# An antibody Fv against a Streptomyces excisionase family protein

The target is an excisionase family DNA binding protein from Streptomyces, possibly a single domain of it: MTDPTPELWTRDDIATHLGIAPGSVRRWISRHQVPRVDFVEVAGRPMARYRAADVRTAAASAPGRGARTDRPRA

The starting binder is an antibody Fv with these heavy and light variable domains: VH: QVQLQQSGPELVRPGVSVKISCKGSGYTFTDDSYHWVKQSHAKSLEWIGVFDAEFDFINYNQKFKGRATMTVDKSSSTAYMELARLTSEDSAIYYCARDPYDDDLKISTWYWGQGTSVTVSS VL: DIVLTQSPASLAVSLGQRATISCRASESVKYGTINHMNWFQQKPGQPPKLLISAASRLESGVPARFIGSGSGTDFSLNIHPVEEDDTAMYFCQQNYRIQTTFGGGTKLEIK

In silico complex, binder last:
Amino acid sequence: MTDPTPELWTRDDIATHLGIAPGSVRRWISRHQVPRVDFVEVAGRPMARYRAADVRTAAASAPGRGARTDRPRA
Amino acid sequence: QVQLQQSGPELVRPGVSVKISCKGSGYTFTDDSYHWVKQSHAKSLEWIGVFDAEFDFINYNQKFKGRATMTVDKSSSTAYMELARLTSEDSAIYYCARDPYDDDLKISTWYWGQGTSVTVSS
Amino acid sequence: DIVLTQSPASLAVSLGQRATISCRASESVKYGTINHMNWFQQKPGQPPKLLISAASRLESGVPARFIGSGSGTDFSLNIHPVEEDDTAMYFCQQNYRIQTTFGGGTKLEIK
């Protein structure tokens, strides 16, 4: 039996999905109480990762949130 | 302007422990990482470890693992580093450094406390 | 650990001239477009002070005569024109890895 690999998002992935600046993601995560899954090391720091499904659920529940946009990352 | 205030100088005997405090003010303490660095008389800088207060993540330089213990008291905005089983080679200035990460710019910068002198005399 | 080799260990420069300090990393410290190399100045009796972040980004309040450059493994700090206030130790630091490391330092004196 194989375990499905969950789609995991960094703060940058979440920023892209929500259409907000990466620097705003920490507060959004805290406000919506999205649980952290794990860390990866990125450029000298632990970088938290979140389940994409949990982010989508939180975003769909928020009043006045716009639809996700798929914009190229810089 | 970030302000980090470290505890005062320590004069101790070999074999004991020292615990240094580093109190932050003027920012949200739990958003950042706190590093500890030793500066010996040869002026070299040696990283001891990091406590990331956002994630409660800890990483030590292997040379200090087992002797150094870093903790954080979030309610008082204070980081601590305890160094055990001191010898004369531990006589140094010990710094804490705040490491805020800018998620927009993808850079990390360091702001240092004033340092704590530890003298181990036999 | 990423080893940072600074050169020279000490440097005496006439007032108004150029000081050049180099820092070579044992492996690349570049992630994406960002070079994770900092430069610090430490005057006698003081903690280190950040001058340059991300190899070339000048920190607020630092004079424009401090110029950081380089990429990947090879970095330099240029000070021009050198002023008397620049007498200090200078350190490079990589924060590309969690296990951060420092160069051995360069003592700058005004002759």

The site has a helical part, which includes target Arg11, Asp12, Pro22, Gly23 and Arg26, and a stretch of strands and loops running from Arg36 to Tyr50. At the start, the heavy chain meets the helices and reaches across to Phe39, Arg45 and Pro46, while the light chain lies along the turn from Glu41 to Arg45. Residues are numbered sequentially along each chain, with no antibody numbering scheme.

Every structure and every conclusion about binding here comes from computational prediction, not measurement. Each step alters the incumbent, the best design so far, and is judged against it.

## 1. Heavy Y101D + light Y31L + light Y96Q

When heavy Y101D + light Y31L + light Y96Q is applied, contact with the target should weaken. In the incumbent, heavy Tyr101 rests against target Arg45, light Tyr31 covers Val42 and Ala43, and light Tyr96 forms a main-chain hydrogen bond with Gly44. The variant cannot be placed reliably on the target, so its contacts cannot be read. With three aromatic rings removed at once, no single change can be blamed, and all are discarded.

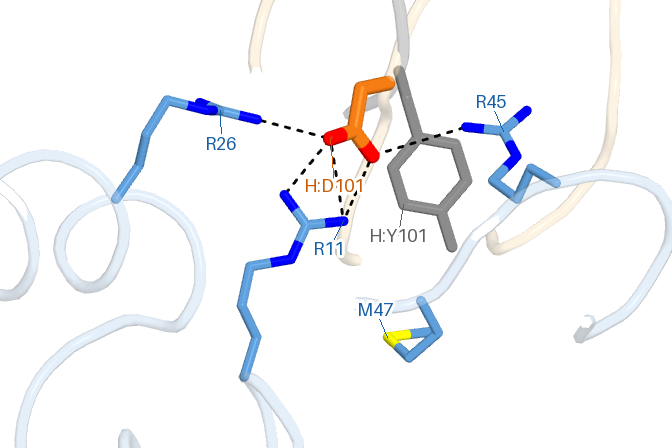
Heavy Y101D near target Arg11, Arg26, Arg45 and Met47, with the old side chain gray, the new one orange and target residues blue. Dashes in these pictures mark polar contacts in a single prediction; a bond that most other predictions lack is treated as absent in the text.

## 2. Heavy D104Y

With heavy D104Y, predicted binding goes down. Asp104, in CDR-H3, hydrogen-bonds to the backbone of target Gly23, whereas the tyrosine finds no stable partner. The neighbouring heavy Asp103 also loses its salt bridge to Arg26, and light Tyr31 slips off Ala43, although heavy Asp99 gains a backbone hydrogen bond to Arg45. A short carboxylate is well suited to exposed helical backbone, and a bulky ring probably cannot take its place. Asp104 stays.

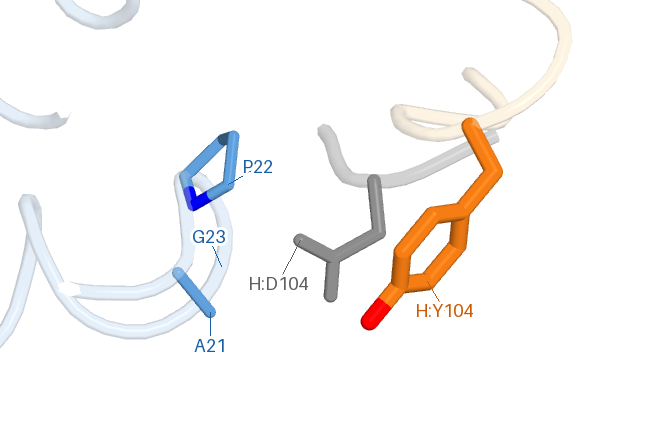
Heavy D104Y beside target Ala21, Pro22 and Gly23.

## 3. Heavy D52R + F57W + D99L

Relative to the incumbent, the heavy D52R + F57W + D99L variant is expected to reduce binding. Heavy Asp52 and Asp99 both form salt bridges with target Arg45, and Asp52 also lies against Pro46. Their replacements keep little of this: Arg52 only grazes Pro46, and Leu99 only grazes Arg45. Trp57 adds Phe39 to the Pro46 contact that Phe57 makes.

Elsewhere, heavy Tyr101 shifts from Arg45 to Arg26 and heavy Glu54 loses Arg11, while new backbone hydrogen bonds appear in CDR-H3. Removing both acids from Arg45 and adding a positive charge nearby is a plausible cause, but the three changes cannot be separated. None is kept.

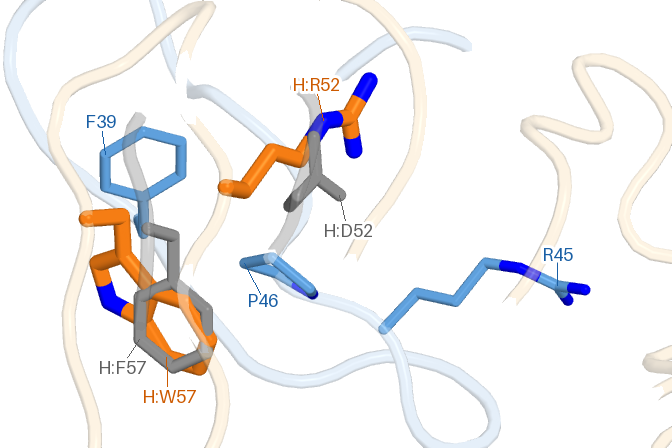
Heavy F57W and D52R with target Phe39, Arg45 and Pro46.

## 4. Light Y31F

When light Y31F is applied, the strength of binding should persist about unchanged. Phenylalanine covers target Val42 and Ala43 just as tyrosine does, which suggests that the ring serves this small nonpolar patch and the hydroxyl adds little. The salt bridge from heavy Asp52 to Arg45 disappears at no evident cost. The incumbent retains Tyr31.

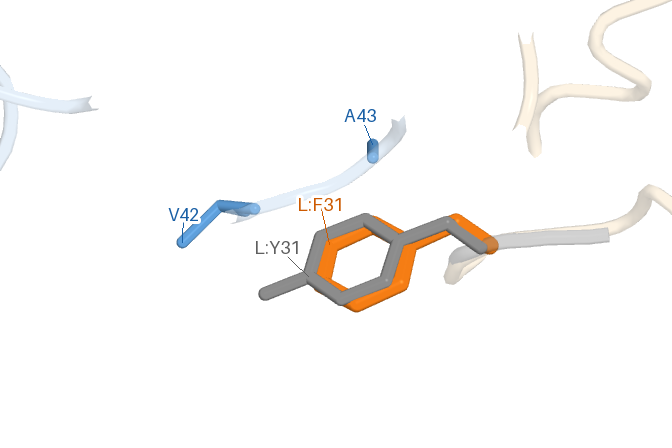
Light Y31F against target Val42 and Ala43.

## 5. Light H36R

With light H36R, predicted binding stays put. His36, in CDR-L1, sits against target Ala43, and arginine only brushes it. Alanine offers a charged group nothing to pair with, and the contact seems too minor for its loosening to matter. The change is not adopted.

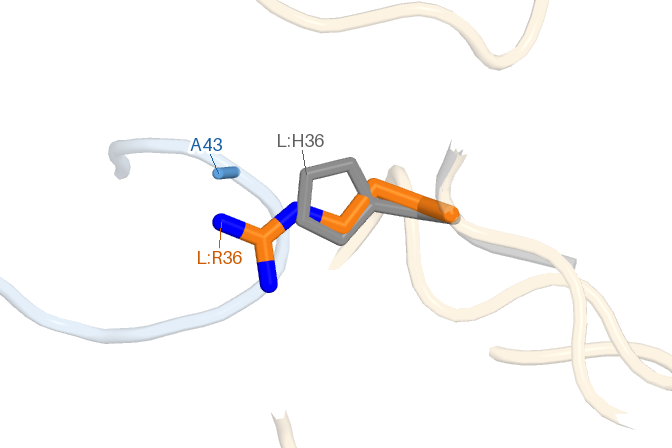
Light H36R near target Ala43.

## 6. Heavy P100V

The predicted effect of heavy P100V is to improve binding over the incumbent. Neither proline nor valine holds a contact with the target from this CDR-H3 position. The differences lie around target Arg45, which gains a hydrogen bond from heavy Ser108 and loses its salt bridge to heavy Asp52. Proline restricts the backbone and lacks an amide hydrogen, so replacing it may let the loop settle more favorably around the arginine. This variant becomes the incumbent.

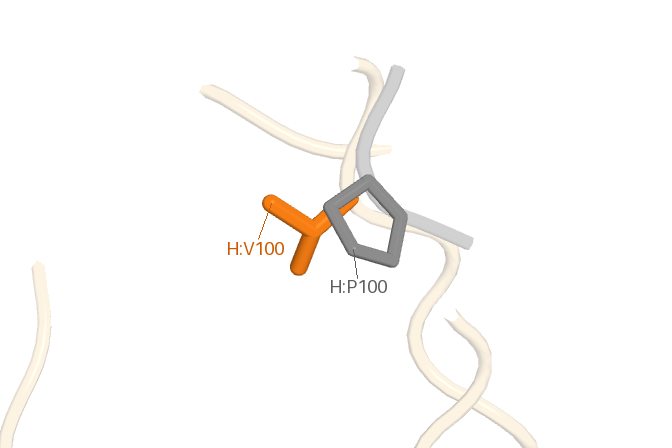
Heavy P100V, with no target residue close enough to be drawn.

## 7. Heavy F55T

When heavy F55T is applied, contact with the target should strengthen. Phe55, in CDR-H2, lies against target Arg36, Phe39 and Ala48. Threonine keeps the Phe39 contact and makes a backbone hydrogen bond to Arg36. The smaller residue touches less of the target, but it may let the loop approach in a way the ring obstructs. Thr55 is carried forward together with Val100.

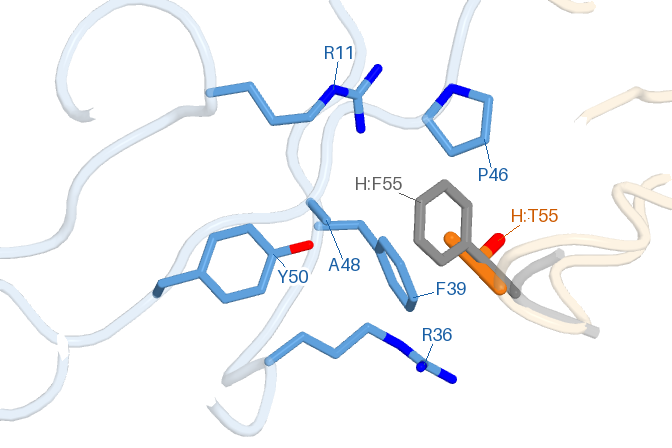
Heavy F55T among target Arg11, Arg36, Phe39, Pro46, Ala48 and Tyr50.

## 8. Light N95G

With light N95G, modelled binding holds about level. Asn95, in CDR-L3, is at the fringe of target Ala43 and Gly44, and glycine is equally marginal. Since the whole side chain can go without consequence, it probably contributes little to recognition. The incumbent stands.

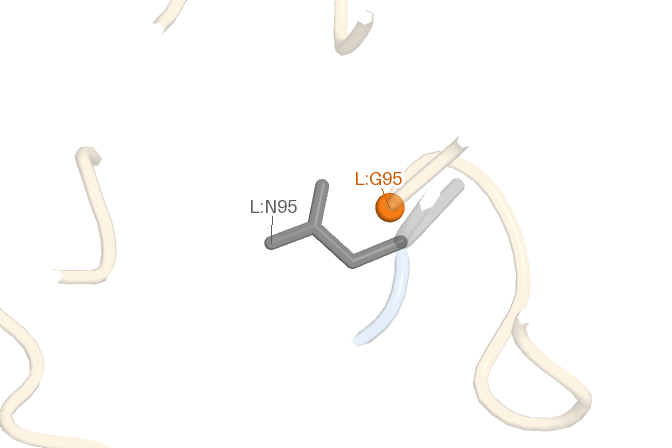
Light N95G, with no target residue near enough to appear.

## 9. Light M37L

The light M37L variant is expected to do essentially nothing to binding. Neither residue has a lasting contact with the target, and exchanging one medium-sized hydrophobic side chain for another appears to leave CDR-L1 working as before. Met37 remains.

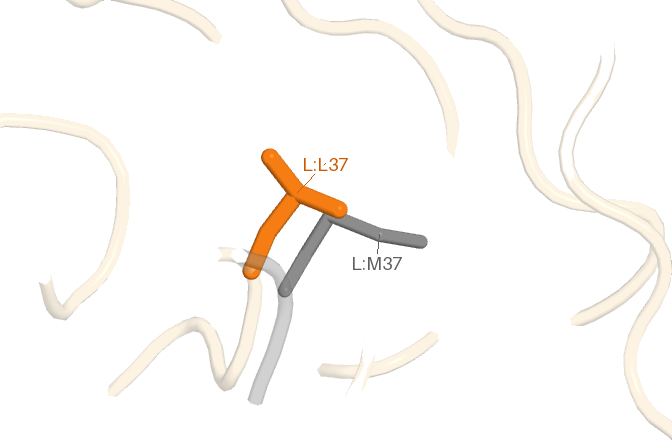
Light M37L, with no target residue within drawing range.

## 10. Heavy D103L

When heavy D103L is applied, contact with the target should weaken sharply. Asp103 forms salt bridges with both target Arg11 and Arg26 while resting against Pro22. Leucine, similar in shape but uncharged, preserves only the Pro22 contact. The comparison points to the carboxylate as the essential feature, since it answers two positive charges from one position. The change is rejected.

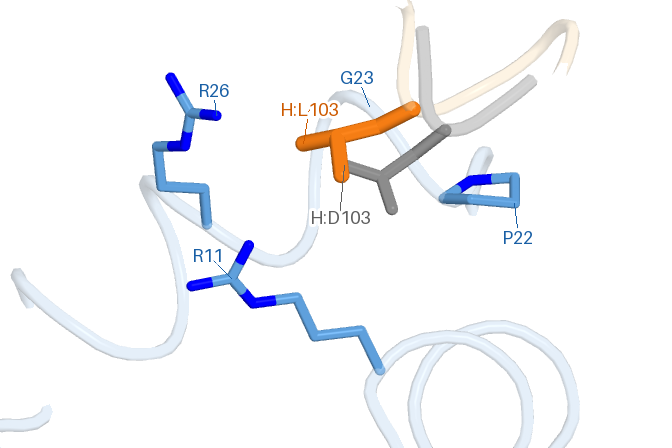
Heavy D103L facing target Arg11, Pro22, Gly23 and Arg26.

## 11. Heavy A53V + light G32K + light Y96V

With heavy A53V + light G32K + light Y96V, predicted binding goes up. Heavy position 53 and light position 32 make no consistent contact with the target before or after. Light Val96 keeps the hydrogen bond that Tyr96 makes with target Gly44, a bond between two backbones that needs no ring. The contacts at these positions do not explain the gain, and no one change can take the credit. All three enter the incumbent.

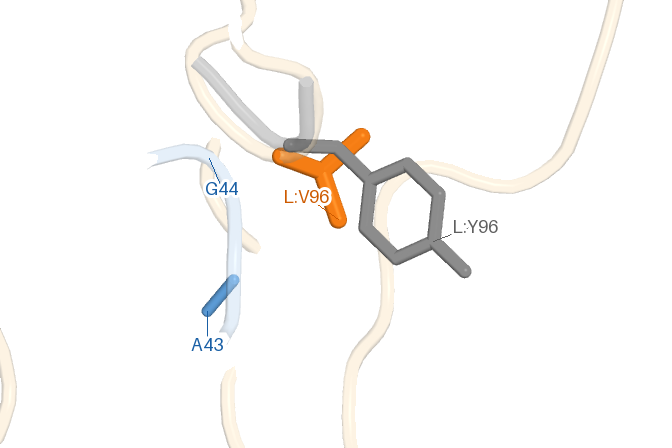
Light Y96V beside target Ala43 and Gly44.

## 12. Heavy T55N + heavy D103Y + light I98K

Compared with the incumbent, heavy T55N + heavy D103Y + light I98K is predicted to reduce binding. Heavy Thr55 now lies against target Phe39 and Ala48; asparagine keeps Phe39 and trades Ala48 for a hydrogen bond to the Pro46 backbone. Heavy Tyr103 spreads over Arg11, Pro22 and Met47 but forfeits both salt bridges of the aspartate. Light Ile98 fits against Gly44 and Arg45, whereas lysine only skims Glu41 and Gly44.

Heavy Asp31 gains a salt bridge to Arg26, while heavy Phe57 loses touch with Phe39. Step 10 makes the missing Asp103 charge a likely contributor, though the other changes may share the blame. The set is dropped.

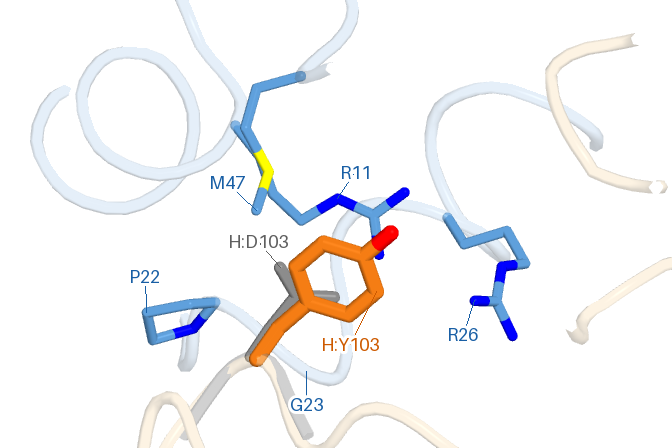
Heavy D103Y with target Arg11, Pro22, Gly23, Arg26 and Met47.

## 13. Heavy T55F

When heavy T55F is applied, contact with the target should weaken. The restored ring touches target Arg36 as well as the Phe39 and Ala48 that threonine reaches, and light Ile98 gains a backbone hydrogen bond to Glu41. In CDR-H3, however, heavy Tyr101 loses its contact with Met47 and heavy Ser108 its hydrogen bond to Arg45. The result agrees with step 7 and suggests that bulk here compromises the fit of the surrounding loops. Thr55 stays.

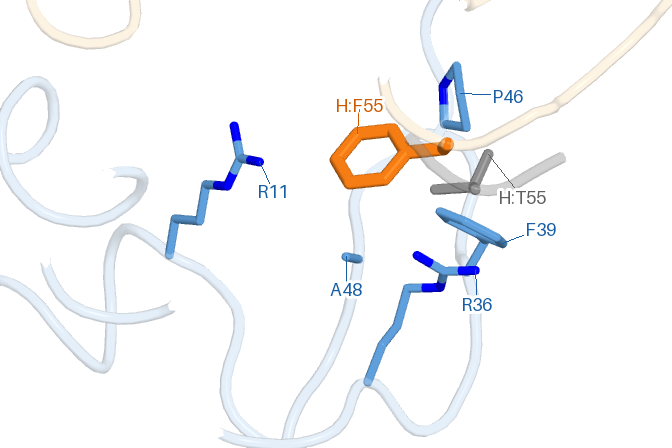
Heavy T55F among target Arg11, Arg36, Phe39, Pro46 and Ala48.

## 14. Light H36R

With light H36R on the present incumbent, predicted binding stays put. This time histidine is the residue that scarcely reaches target Ala43, and arginine lies against it, the reverse of step 5. The outcome is the same in both settings, so this contact seems to carry little weight. His36 is retained.

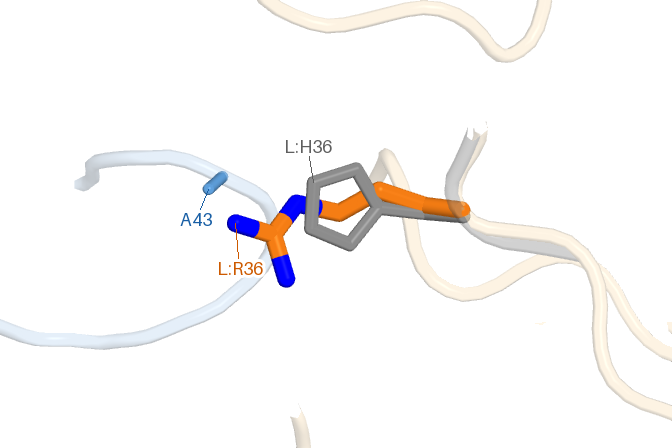
Light H36R next to target Ala43.

## 15. Light N95I

The light N95I variant is expected to make essentially no difference to binding. Isoleucine, like asparagine, stays at the edge of target Ala43 and Gly44. Together with the glycine of step 8, this suggests a position indifferent to both size and polarity. The incumbent is unchanged.

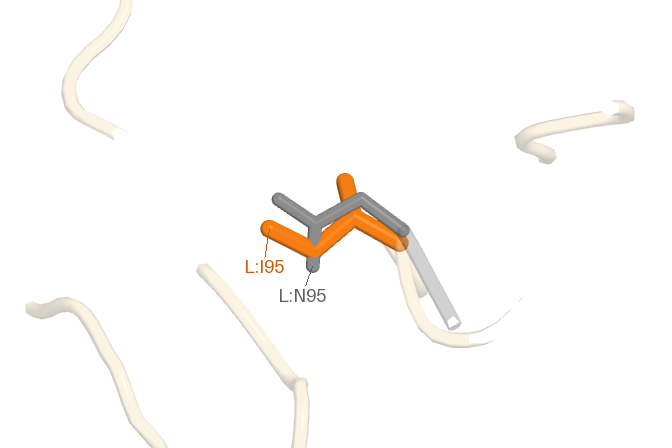
Light N95I, with no target residue close enough to show.

## 16. Light R97T

When light R97T is applied, binding should remain much as it is. Arg97, in CDR-L3, makes only glancing contact with target Gly44, as does threonine. The arginine has no salt bridge to the target to lose, and removing its charge brings no apparent benefit on this arginine-rich site. The change is not taken up.

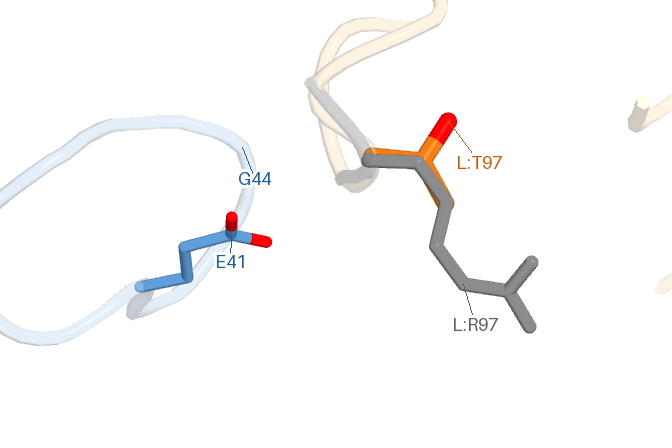
Light R97T near target Glu41 and Gly44.

## 17. Heavy Y101D

With heavy Y101D alone, predicted binding goes down steeply. Tyr101 lies against both target Arg45 and Met47. Aspartate stays on Arg45 and even forms a salt bridge with it, but no longer reaches Met47. Heavy Ser33 replaces Ser108 as a hydrogen-bond partner of Arg45, and heavy Thr55 leaves Ala48. At Arg26, heavy Glu54 packs in as heavy Asp31 falls away.

An aromatic ring can cover both an arginine and a methionine, and a further charge pair apparently cannot replace that surface, perhaps because heavy Asp99 already pairs with Arg45. The same change may have contributed to the result of step 1. Tyr101 is kept.

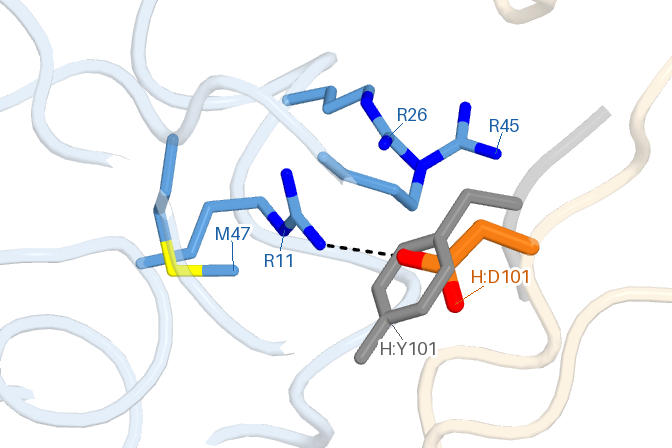
Heavy Y101D with target Arg11, Arg26, Arg45 and Met47.

## 18. Heavy D52E

Relative to the incumbent, heavy D52E is expected to reduce binding. Asp52 now simply rests against target Pro46. The longer glutamate gives up that contact and forms a salt bridge with Arg45. Light Ile98 gains contacts with Glu41 and Pro46, but on the heavy chain Glu54 loses its salt bridge to Arg11, Thr55 loses Ala48 and Asp31 loses Arg26. The extra methylene may reach Arg45 at the price of displacing CDR-H2. Asp52 stays.

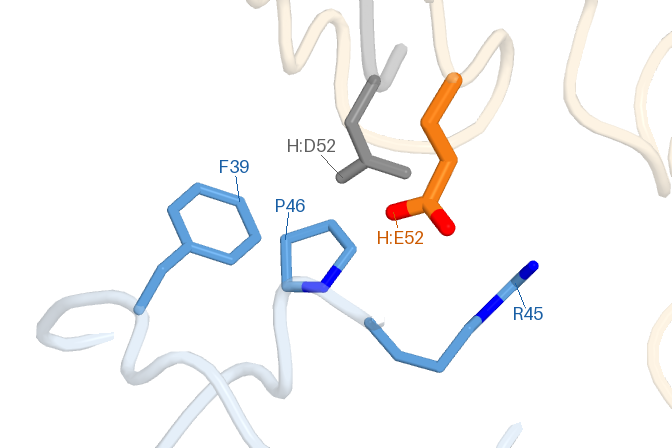
Heavy D52E beside target Phe39, Arg45 and Pro46.

## The resulting design

The best design carries heavy A53V + F55T + P100V and light G32K + Y96V. It is predicted to bind far better than the starting Fv, and its interface is modelled with confidence.

Its sequences are: VH: QVQLQQSGPELVRPGVSVKISCKGSGYTFTDDSYHWVKQSHAKSLEWIGVFDVETDFINYNQKFKGRATMTVDKSSSTAYMELARLTSEDSAIYYCARDVYDDDLKISTWYWGQGTSVTVSS VL: DIVLTQSPASLAVSLGQRATISCRASESVKYKTINHMNWFQQKPGQPPKLLISAASRLESGVPARFIGSGSGTDFSLNIHPVEEDDTAMYFCQQNVRIQTTFGGGTKLEIK

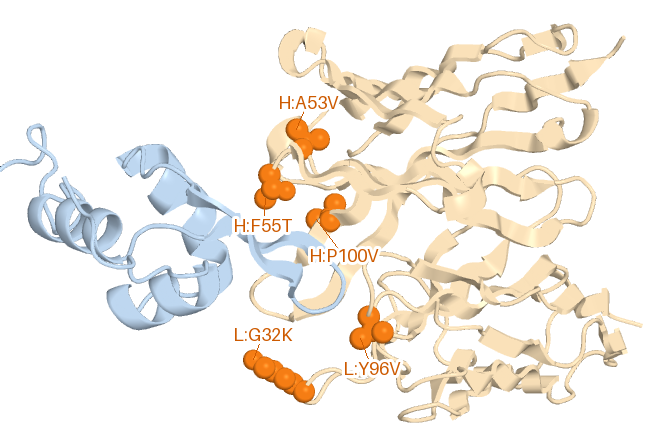
The whole final complex, with the target pale blue, the binder pale orange and side chains that differ from the start as orange spheres.

## What the target wants from a binder

On the helices, the predictions favor well-placed acids. Heavy Asp103 bridges target Arg11 and Arg26, and heavy Asp104 bonds to the Gly23 backbone; the nonpolar or aromatic replacements tried fare worse. Heavy Glu54 pairs with the same arginines, heavy Asp56 with Arg36 and heavy Lys106 with Asp12, although these three positions are never varied.

Around target Arg45, the predictions favor a mixed setting: the ring of heavy Tyr101, the charge of heavy Asp99, a hydrogen bond from heavy Ser108 and packing from light Ile98. Of these, only Tyr101 is tested alone. Valine is preferred to proline at heavy 100, probably through the shape of the loop. By target Phe39, Pro46 and Ala48, the compact heavy Thr55 and Asp52 are favored alongside heavy Phe57.

The turn from Val42 to Gly44 appears less demanding. It accepts either ring tried at light 31, takes a backbone hydrogen bond from light 96, and tolerates the substitutions tried at light 36, 95 and 97.

The predictions argue against stripping the charge from heavy 103, putting a bulky ring at heavy 55 or 104, and giving up the packing of heavy 52 or 101 for another salt bridge to Arg45.